# Mutating an antibody against Activator of HSP90 ATPase

The target is Activator of HSP90 ATPase from Micrococcales, possibly a single domain of it: MRASRDSVSVAHVVAVTPDVVWRALTVDRVAWWPDLRFDAAVGATVAETWIEAGRQRQAHGIVTRCEEPGVLAFRWREDGWAAPLEVTFRLEPHGAATSVTITETGFRHAGVPPTLADEHEEGWSYHLTRLARACGMIEAYRPRIERTP

The starting antibody Fv, numbered sequentially along each chain, is: VH: EVQLQESGPSLVKPSQTLSLTCSVTGDSLSADWWSWIRKFPGNKLEYMGYIGISGSTRYHPSLKSRISITRDTSKNQHYLQLSSVTTEDTATYYCANIFLDYWGEGTLVTVSA VL: DIVLTQSPATLSVTPGDSVSLSCRASQSIYKFLHWYQQKSHESPRLLIKYANILESGIPSRFSGSGSGTDFTLSINSVETEDFGMYFCQQEQKFPYTFGGGTKLEIK

In silico complex, binder last:
């Protein structure tokens, strides 16, 4: 069995500055993604617990990069995976806004189902939309948000 | 501009499956996340669930054994199926986007023997 | 599930009165609280998003306030077109839930 691809990447332009996005992703994450827990420091543990099809699932990991306000990365895995996946949030200035890119890699070596990359791509698109909405309620300096396809 | 329109039977008998279609027009966002909501007599609203771009679904826990949300991206349509209905499923059914920024017109479905 | 409790259930007023509608959440929902209006035979209409941001096209007599668990929708000088149902809705945690509604009716 093989994964169909090794990586997924989603991106969105968020109509606030990188420091506002960084605060939403770190200090204020509990407001919009409470099931994902980590402190924003290299070496901090990462945990996510959720319910899927009536069963509790969880993932565990470690923060690998924390370069405020531009890069946050961690690796994580569920029980039974051969290797962790690497997740990177990159926040780049885009005029008065921020280009947010989420990349997850390592699917080919993780021993995961072949559909997992597609499922995670949709999951990241969902969470990126949630991040953008959370940013809209956090900061007074806020141009109109435009969704990037 | 996104427009949503519900369609399907207005009367369903107990124990049957309620089936509705949501047709989406006027926006490339039709490839996005879509939801179903119902409003009971007495003005109680319930968020039933949603379907995502890849076909992943999330359902209200009280409905998970009876509900199915599916999509046909080539038709820009989303479908609700609610099995084993009772008179307590009588409601106006709406489709909307996932975070309820815009709603369809709604369709009344009566479950009656 | 996060329970939203709206009060009062019914509010009878005369056009020109100013009113406040309450929504209380069973746990903190931060500012992920939206207010909708629904008139007879119409779909819900978004009025206020994120507790206090007025939706484009909504009259400025509507305003919202609150955070955490206690939220208020205010209508300054009610007009005849404002009579109908008002719902709060939380977007903080799935399943997303609604309050039981407040009916605003003519006295």
């Amino acid at each position: 069995m093989r994964a169909s691809r090794d990586s997924v990447s989603v991106a969105h332009v968020v109509a606030v500055t990188p420091d506002v996005v960084w605060r939403a992703l770190t200090v204020d994450r509990v407001a919009w993604w409470p099931d994902l827990r980590f402190d924003a420091a290299v070496g901090a543990t990462v945990a996510e617990t959720w319910i899927e099809a009536g069963r509790q699932r969880q993932a565990h990991g470690i923060v690998t990069r924390c370069e405020e306000p531009g890069v946050l990365a961690f690796r994580w895995r569920e029980d039974g995976w051969a290797a962790p996946l690497e997740v990177t949030f990159r926040l780049e200035p885009h005029g008065a806004a921020t280009s947010v890119t989420i990349t997850e890699t390592g699917f080919r070596h993780a021993g995961v189902p072949p559909t997992l990359a597609d499922e995670h791509e949709e999951g990241w698109s969902y969470h990126l939309t949630r991040l953008a909405r959370a940013c809209g309620m956090i900061e007074a300096y806020r141009p109109r948000i435009e969704r990037t396809p | 501009e996104v427009q949503l329109q519900e369609s399907g039977p207005s009367l369903v008998k107990p124990s049957q499956t309620l089936s509705l279609t949501c047709s989406v027009t006027g926006d490339s966002l039709s490839a996005d996340w879509w939801s179903w909501i119902r409003k009971f007599p007495g003005n109680k609203l319930e968020y039933m669930g949603y379907i995502g771009i890849s076909g992943s679904t999330r359902y209200h826990p009280s409905l998970k054994s009876r509900i199915s949300i599916t999509r046909d991206t080539s038709k820009n349509q989303h479908y609700l199926q609610l099995s084993s209905v009772t008179t307590e499923d009588t409601a106006t059914y709406y489709c909307a986007n996932i975070f309820l920024d815009y709603w369809g017109e709604g369709t009344l479905v009566t479950v009656s023997a | 599930d996060i329970v939203l409790t709206q009060s009062p259930a019914t509010l009878s007023v005369t056009p020109g009165d100013s009113v406040s509608l309450s929504c209380r959440a069973s746990q903190s929902i931060y500012k992920f609280l939206h207010w909708y209006q629904q008139k007879s035979h119409e779909s819900p209409r978004l009025l206020i998003k994120y507790a206090n941001i007025l939706e484009s096209g909504i009259p400025s007599r509507f305003s919202g306030s609150g955070s955490g668990t206690d939220f208020t929708l205010s209508i300054n000088s009610v007009e005849t077109e404002d009579f109908g149902m008002y719902f709060c809705q939380q977007e903080q945690k799935f399943p997303y839930t609604f309050g039981g509604g407040t009916k605003l009716e003519i006295k």

Nothing here is measured in a laboratory; all structures and outcomes are computed predictions.

## Design 1: heavy-chain S54T and S56L

Under heavy-chain S54T and S56L, predicted binding to the target is better. Both positions lie in CDR-H2, facing the target's helical residue E122. Threonine retains serine's hydroxyl and its hydrogen bonding to E122. Leucine gives up a hydrogen bond but packs against target E119 and E122, suggesting that the carbon stems of these glutamates offer useful surface. Both mutations enter the current lead.

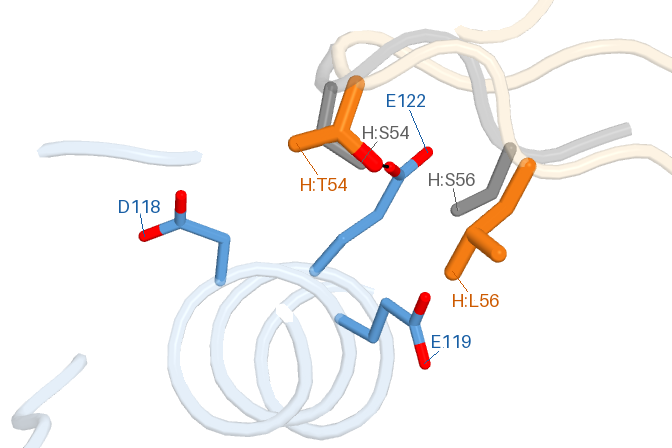
Heavy-chain S54T and S56L beside target D118, E119 and E122, with old side chains gray, new ones orange and target residues blue. Dashes in these pictures mark polar contacts in a single prediction; the description keeps to bonds found in a majority of the models.

## Design 2: heavy-chain S30G; light-chain Y30W and E91L

For the variant with heavy-chain S30G and light-chain Y30W and E91L, predicted binding deteriorates sharply, and no reliable complex emerges. In the current lead, heavy-chain S30 has no lasting contact, while light-chain Y30 rests on target V30 and A31. Light-chain E91, in CDR-L3, forms salt bridges with target R130 and R133. Leucine cannot pair with arginines, a plausible cause, although the mutations are not separated. All are discarded.

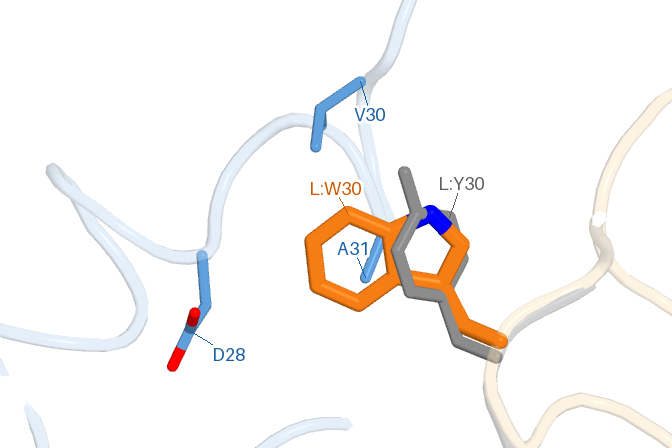
Light-chain Y30W near target D28, V30 and A31, with the variant laid onto the earlier pose.

## Design 3: light-chain K49W

The modelled interface after light-chain K49W is far less stable, with no dependable binding geometry. This framework lysine only grazes target I138, so lost contacts explain little. A rigid indole may not fit where a flexible lysine does. The current lead keeps lysine.

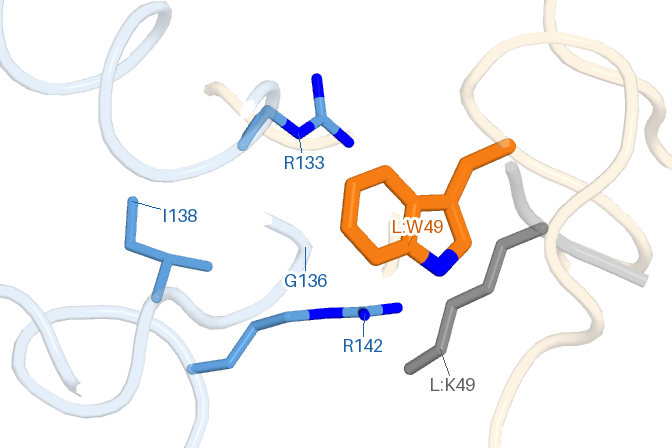
Light-chain K49W near target R133, G136, I138 and R142.

## Design 4: heavy-chain W33F and I53K; light-chain I53V and Q92R

Provided heavy-chain W33F and I53K and light-chain I53V and Q92R are present, the binder's hold is expected to tighten. In CDR-H1, heavy-chain F33 trades tryptophan's hydrogen bond to target E122 for packing against it, and still covers S125 and Y126. Heavy-chain K53 keeps a backbone hydrogen bond to E122.

Light-chain V53 finds target A140, where isoleucine had no regular partner. Light-chain R92 retains glutamine's hydrogen bonds and adds one to the backbone of target V30. The credit is shared, and all four carry forward.

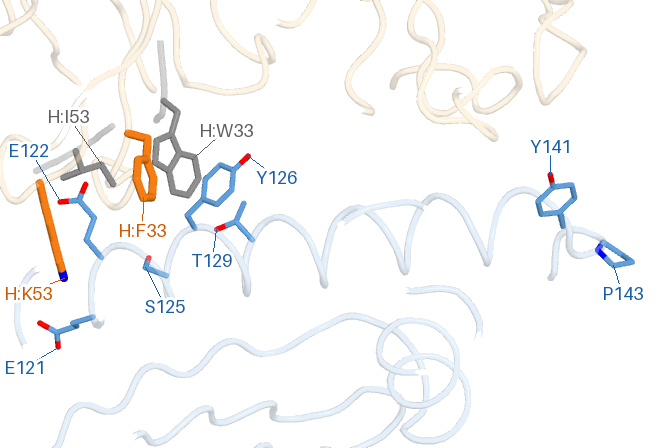
Heavy-chain W33F and I53K, with target residues including E121, E122, S125 and Y126.

## Design 5: light-chain K31R, F32L and K93R

With light-chain K31R, F32L and K93R, predicted engagement with the target intensifies, and the antibody shifts position. In CDR-L1, F32 lay against target A31, W32, A134 and M137, whereas L32 sits on the loop residue P34, joined by light-chain Y30. Light-chain R31 only brushes target A31 and M137, where lysine packed against M137 and Y141. Light-chain R93 just reaches target D35 and I51.

The mutated side chains make less contact overall, so the benefit may come from the new seating. This becomes the current lead.

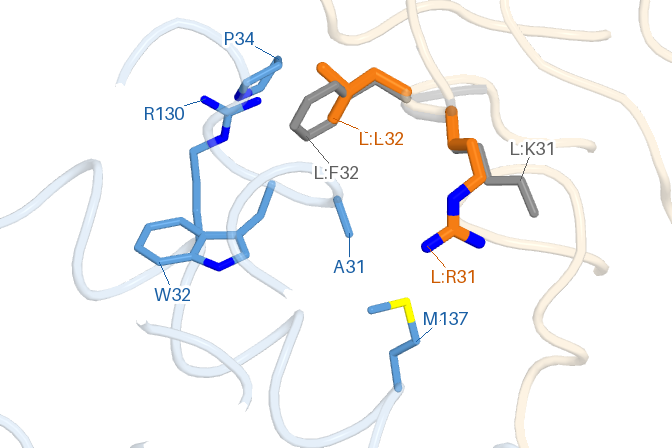
Light-chain F32L and K31R near target A31, W32, P34 and M137, with the old binder laid onto the new pose.

## Design 6: light-chain E91D

Light-chain E91D is predicted to be an improvement. Aspartate keeps the salt bridges to target R130 and R133 and restores a backbone hydrogen bond to R130. The shorter acid may let the loop settle closer.

In the heavy chain, Y50 replaces F99 against target Y126, L56 gains a backbone hydrogen bond to E122, and D101 loses its salt bridge to R133. The mutation is kept.

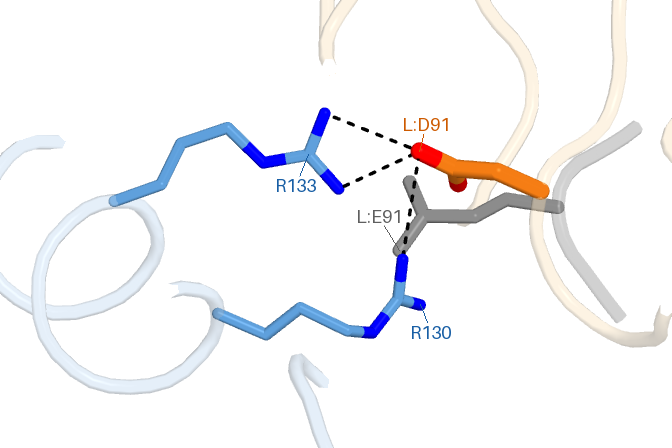
Light-chain E91D beside target R130 and R133.

## Design 7: light-chain L32Q

Under light-chain L32Q, computed binding is worse. Glutamine hydrogen-bonds to the backbone of target A31 but abandons leucine's packing on P34. Light-chain Y30 also leaves P34, and light-chain D91 loses its salt bridge to target R130. The new hydrogen bond apparently does not repay these losses, so leucine stays.

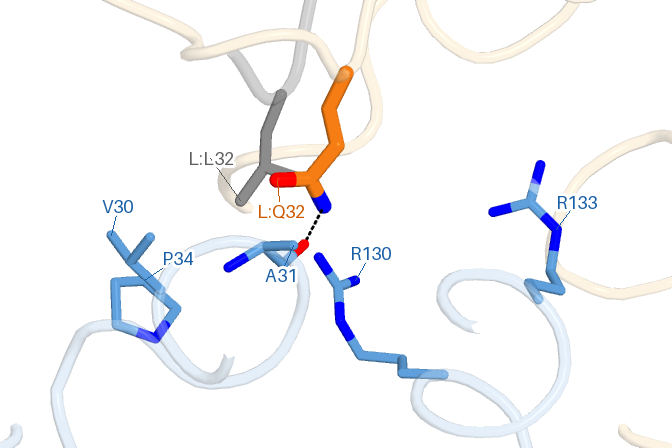
Light-chain L32Q near target V30, A31, P34 and R130.

## Design 8: light-chain Y30M

For the light-chain Y30M variant, binding is predicted to deteriorate. Methionine still touches target P34, but the antibody moves. Heavy-chain L56 loses its backbone bond to target E122, while heavy-chain F99 and D101 gain contacts with R133. Tyrosine's flat ring may seat against proline better than a flexible chain does, though the contacts do not settle this. Tyrosine is retained.

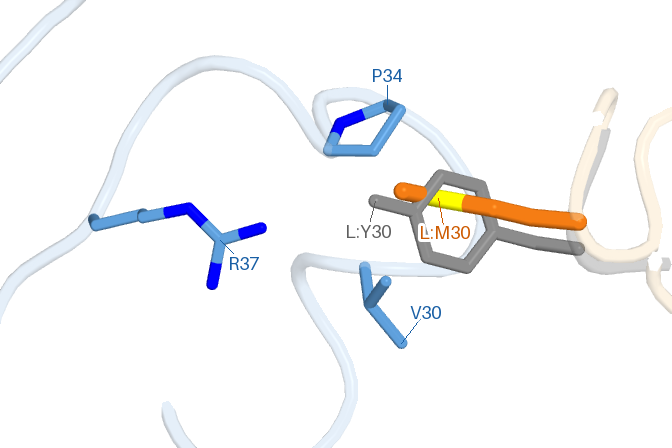
Light-chain Y30M near target V30, P34 and R37.

## Design 9: heavy-chain Y50F; light-chain H34R, V53I and R93K

After heavy-chain Y50F and light-chain H34R, V53I and R93K, the modelled interface is much less stable and cannot be placed with confidence. In the current lead, heavy-chain Y50 packs against target Y126, light-chain V53 covers M137 and Y141, and light-chain R93 pairs with D35.

Those three substitutions are conservative. H34R, however, puts a positive charge at a position skimming target R133, making repulsion a reasonable but unisolated suspect. None is adopted.

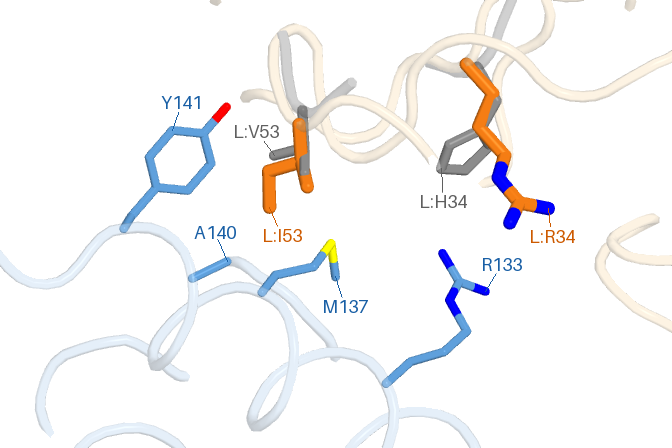
Light-chain V53I and H34R near target R133, M137, A140 and Y141.

## Design 10: heavy-chain G52L; light-chain Y50G, V53P and D91E

With heavy-chain G52L and light-chain Y50G, V53P and D91E, the predicted hold loosens greatly, leaving no trustworthy pose. Glycine removes the light-chain Y50 side chain, which hydrogen-bonds to target R133 and packs against R133 and M137. Proline may distort the same loop, CDR-L2, and leucine may crowd CDR-H2 near target E122. D91E reverses design 6, but earlier leads tolerate glutamate, so it is unlikely to explain the whole loss. The current lead stands.

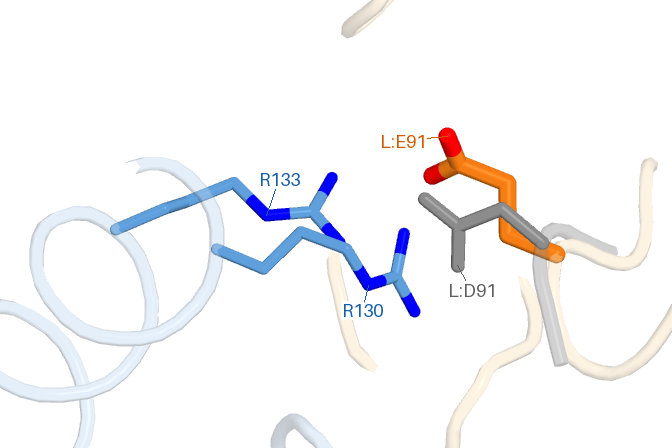
Light-chain D91E beside target R130 and R133, with the variant laid onto the earlier pose.

## Design 11: heavy-chain F33H; light-chain R31G, L32S and D91N

With heavy-chain F33H and light-chain R31G, L32S and D91N, predicted engagement fades severely, and the complex is not reliably modelled. Histidine makes the ring facing target S125 and Y126 smaller and more polar. Glycine and serine remove side-chain bulk that rested on target M137 and P34, and asparagine neutralizes the partner of R130 and R133. Any of these could contribute, and all are dropped.

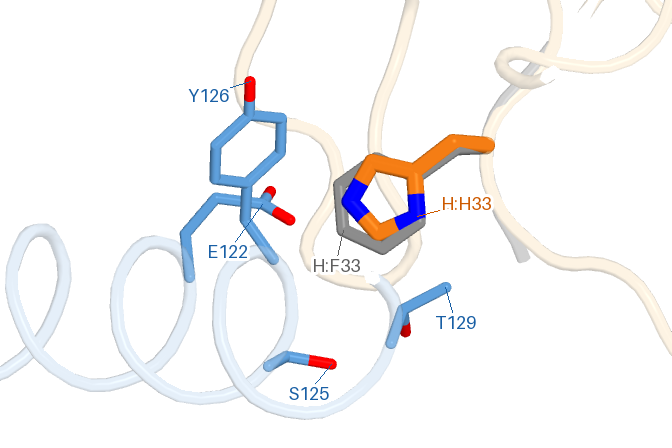
Heavy-chain F33H near target E122, S125, Y126 and T129, with the variant laid onto the earlier pose.

## Design 12: heavy-chain T54I and L56Y; light-chain R31D and V53A

Combining heavy-chain T54I and L56Y with light-chain R31D and V53A is predicted to be a wash. Heavy-chain I54 loses the hydroxyl's bond to target E122 but keeps the backbone bond, while Y56 extends its packing to target D118 and E119. Light-chain D31 lets go of target M137, and A53 keeps M137 but loses Y141. These positions may be tolerant, or gains and losses may cancel. The current lead is unchanged.

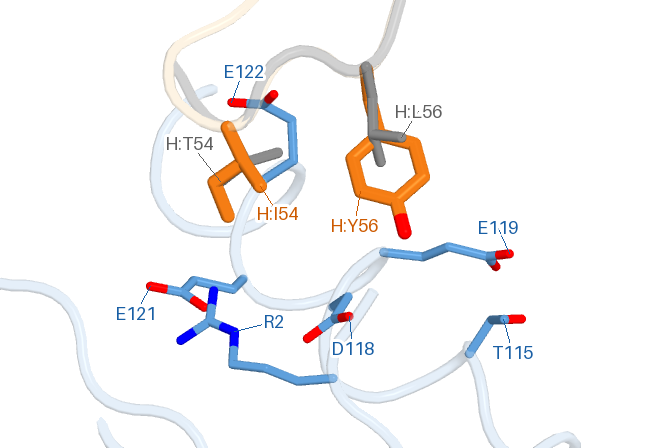
Heavy-chain T54I and L56Y, with target residues including D118, E119, E121 and E122.

## Design 13: heavy-chain F33N; light-chain R93E

Under heavy-chain F33N and light-chain R93E, predicted binding is far worse. Asparagine only grazes target T129, where phenylalanine covered E122, S125 and Y126. Heavy-chain K53 and L56 also lose their backbone bonds to E122. In the light chain, the charge reversal ends the salt bridge with target D35. Either loss could matter, and neither mutation is kept.

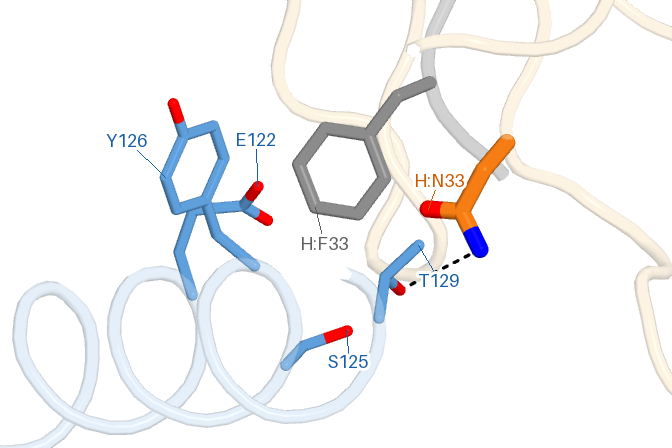
Heavy-chain F33N near target E122, S125, Y126 and T129.

## Design 14: light-chain I29V and F94M

For the variant with light-chain I29V and F94M, predicted binding improves. Neither position touches the target consistently, before or after, so direct contacts offer no explanation. The mutations may adjust how CDR-L1 and CDR-L3 sit.

Heavy-chain G55 gains a backbone hydrogen bond to target E122, and heavy-chain D101 takes over the R133 salt bridge from light-chain D91. Light-chain K49 now lies near the like-charged R133. Both mutations join the current lead.

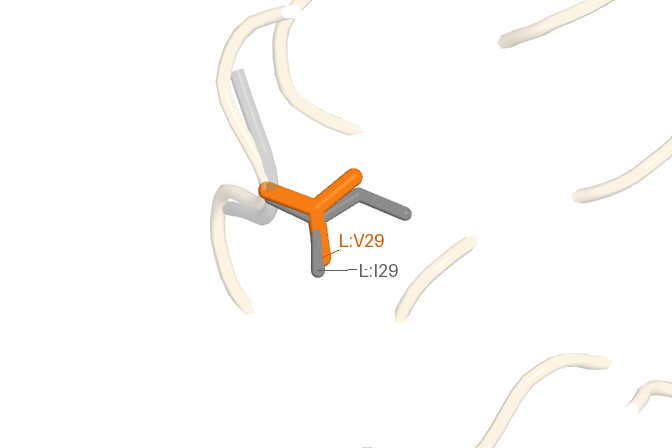
Light-chain I29V, with no target residue close enough to be drawn.

## Design 15: heavy-chain G55D and D101Y

The interface after heavy-chain G55D and D101Y is predicted to be far less stable. Aspartate at 55 brings a negative charge toward target E122, and the backbone bonds from heavy-chain positions 55 and 56 disappear. In CDR-H3, Y101 packs against target R133 in place of a salt bridge. Because light-chain D91 resumes pairing with R133, the CDR-H2 disruption may matter more. Both are rejected.

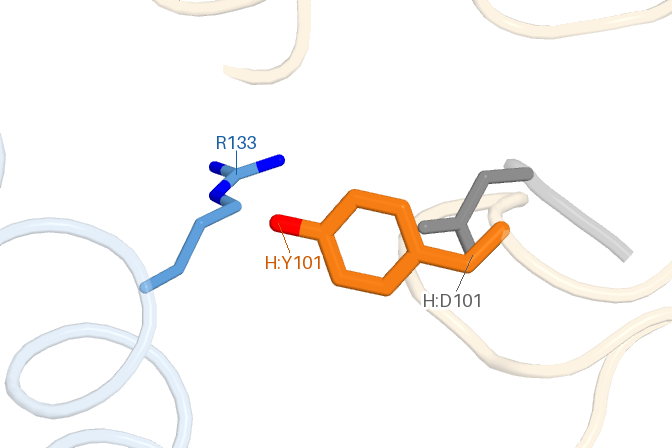
Heavy-chain D101Y beside target R133.

## Design 16: heavy-chain F33W and F99Y; light-chain N52F

With heavy-chain F33W and F99Y and light-chain N52F, the binder's hold is expected to loosen. Heavy-chain W33 and Y99 each add a hydrogen bond to target T129, but Y99 stops packing against R130, and CDR-H2 loses contacts with target E119, E121 and E122. Light-chain F52 loses asparagine's faint contact with target Y141. The larger heavy-chain side chains may nudge the helix away from CDR-H2. The current lead remains.

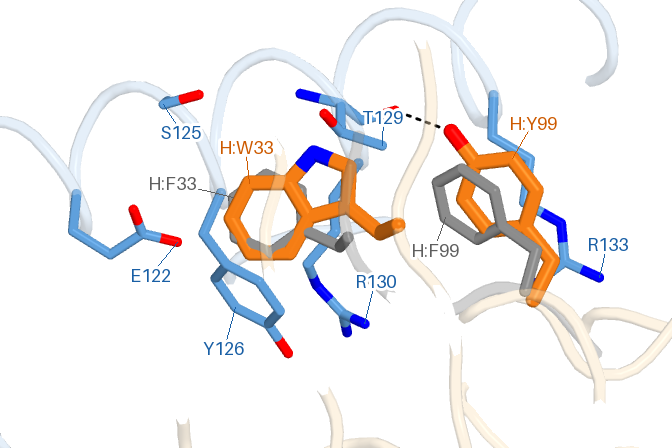
Heavy-chain F33W and F99Y, with target residues including Y126, T129, R130 and R133.

## Design 17: light-chain K49R and Y96D

With light-chain K49R and Y96D, predicted engagement fades markedly. Arginine leaves a positive charge beside target R133, as lysine did. Aspartate loses the CDR-L3 tyrosine's hydrogen bond to target Y126, and heavy-chain G55 releases E122. Losing the tyrosine is the more evident chemical cost, though it is not tested alone. Neither mutation carries forward.

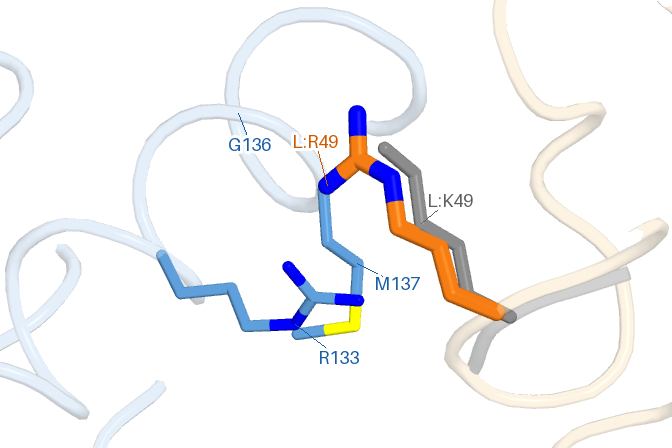
Light-chain K49R near target R133, G136 and M137.

## The resulting antibody

Design 14 is the best overall, with a confidently modelled interface and far better predicted binding than the start. It carries heavy-chain W33F, I53K, S54T and S56L, and light-chain I29V, K31R, F32L, I53V, E91D, Q92R, K93R and F94M.

Its sequence is: VH: EVQLQESGPSLVKPSQTLSLTCSVTGDSLSADFWSWIRKFPGNKLEYMGYIGKTGLTRYHPSLKSRISITRDTSKNQHYLQLSSVTTEDTATYYCANIFLDYWGEGTLVTVSA VL: DIVLTQSPATLSVTPGDSVSLSCRASQSVYRLLHWYQQKSHESPRLLIKYANVLESGIPSRFSGSGSGTDFTLSINSVETEDFGMYFCQQDRRMPYTFGGGTKLEIK

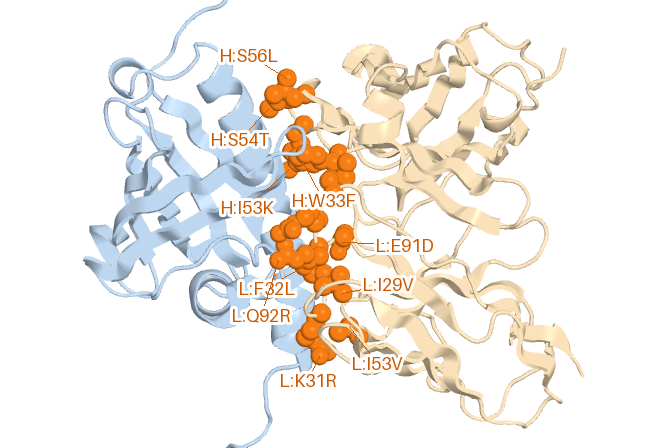
The final complex, with the target pale blue, the binder pale orange and side chains that differ from the start as orange spheres.

## What this target wants from a binder

Along the target's E119 to Y126 stretch, the predictions favor backbone hydrogen bonds from heavy-chain residues 53 to 56 to E122, with glycine at 55 and a larger hydrophobic residue at 56. They favor phenylalanine at heavy-chain 33, and keep heavy-chain Y50 and I98 and light-chain Y96 around target Y126.

At target R130 and R133, they favor acids, particularly aspartate at light-chain 91 alongside heavy-chain D101, flanked by the rings of heavy-chain F99 and light-chain Y50. At the target's P34 and D35 loop, they favor light-chain Y30 and L32 against the proline, and arginines at light-chain 92 and 93 against the aspartate.

The predictions disfavor tryptophan at light-chain 49, methionine at light-chain 30 and glutamine at light-chain 32. Less certainly, because the evidence comes from combined mutations, they argue against neutralizing light-chain 91, adding like charges near target E122, D35 or R133, and replacing interface aromatics with small or polar residues.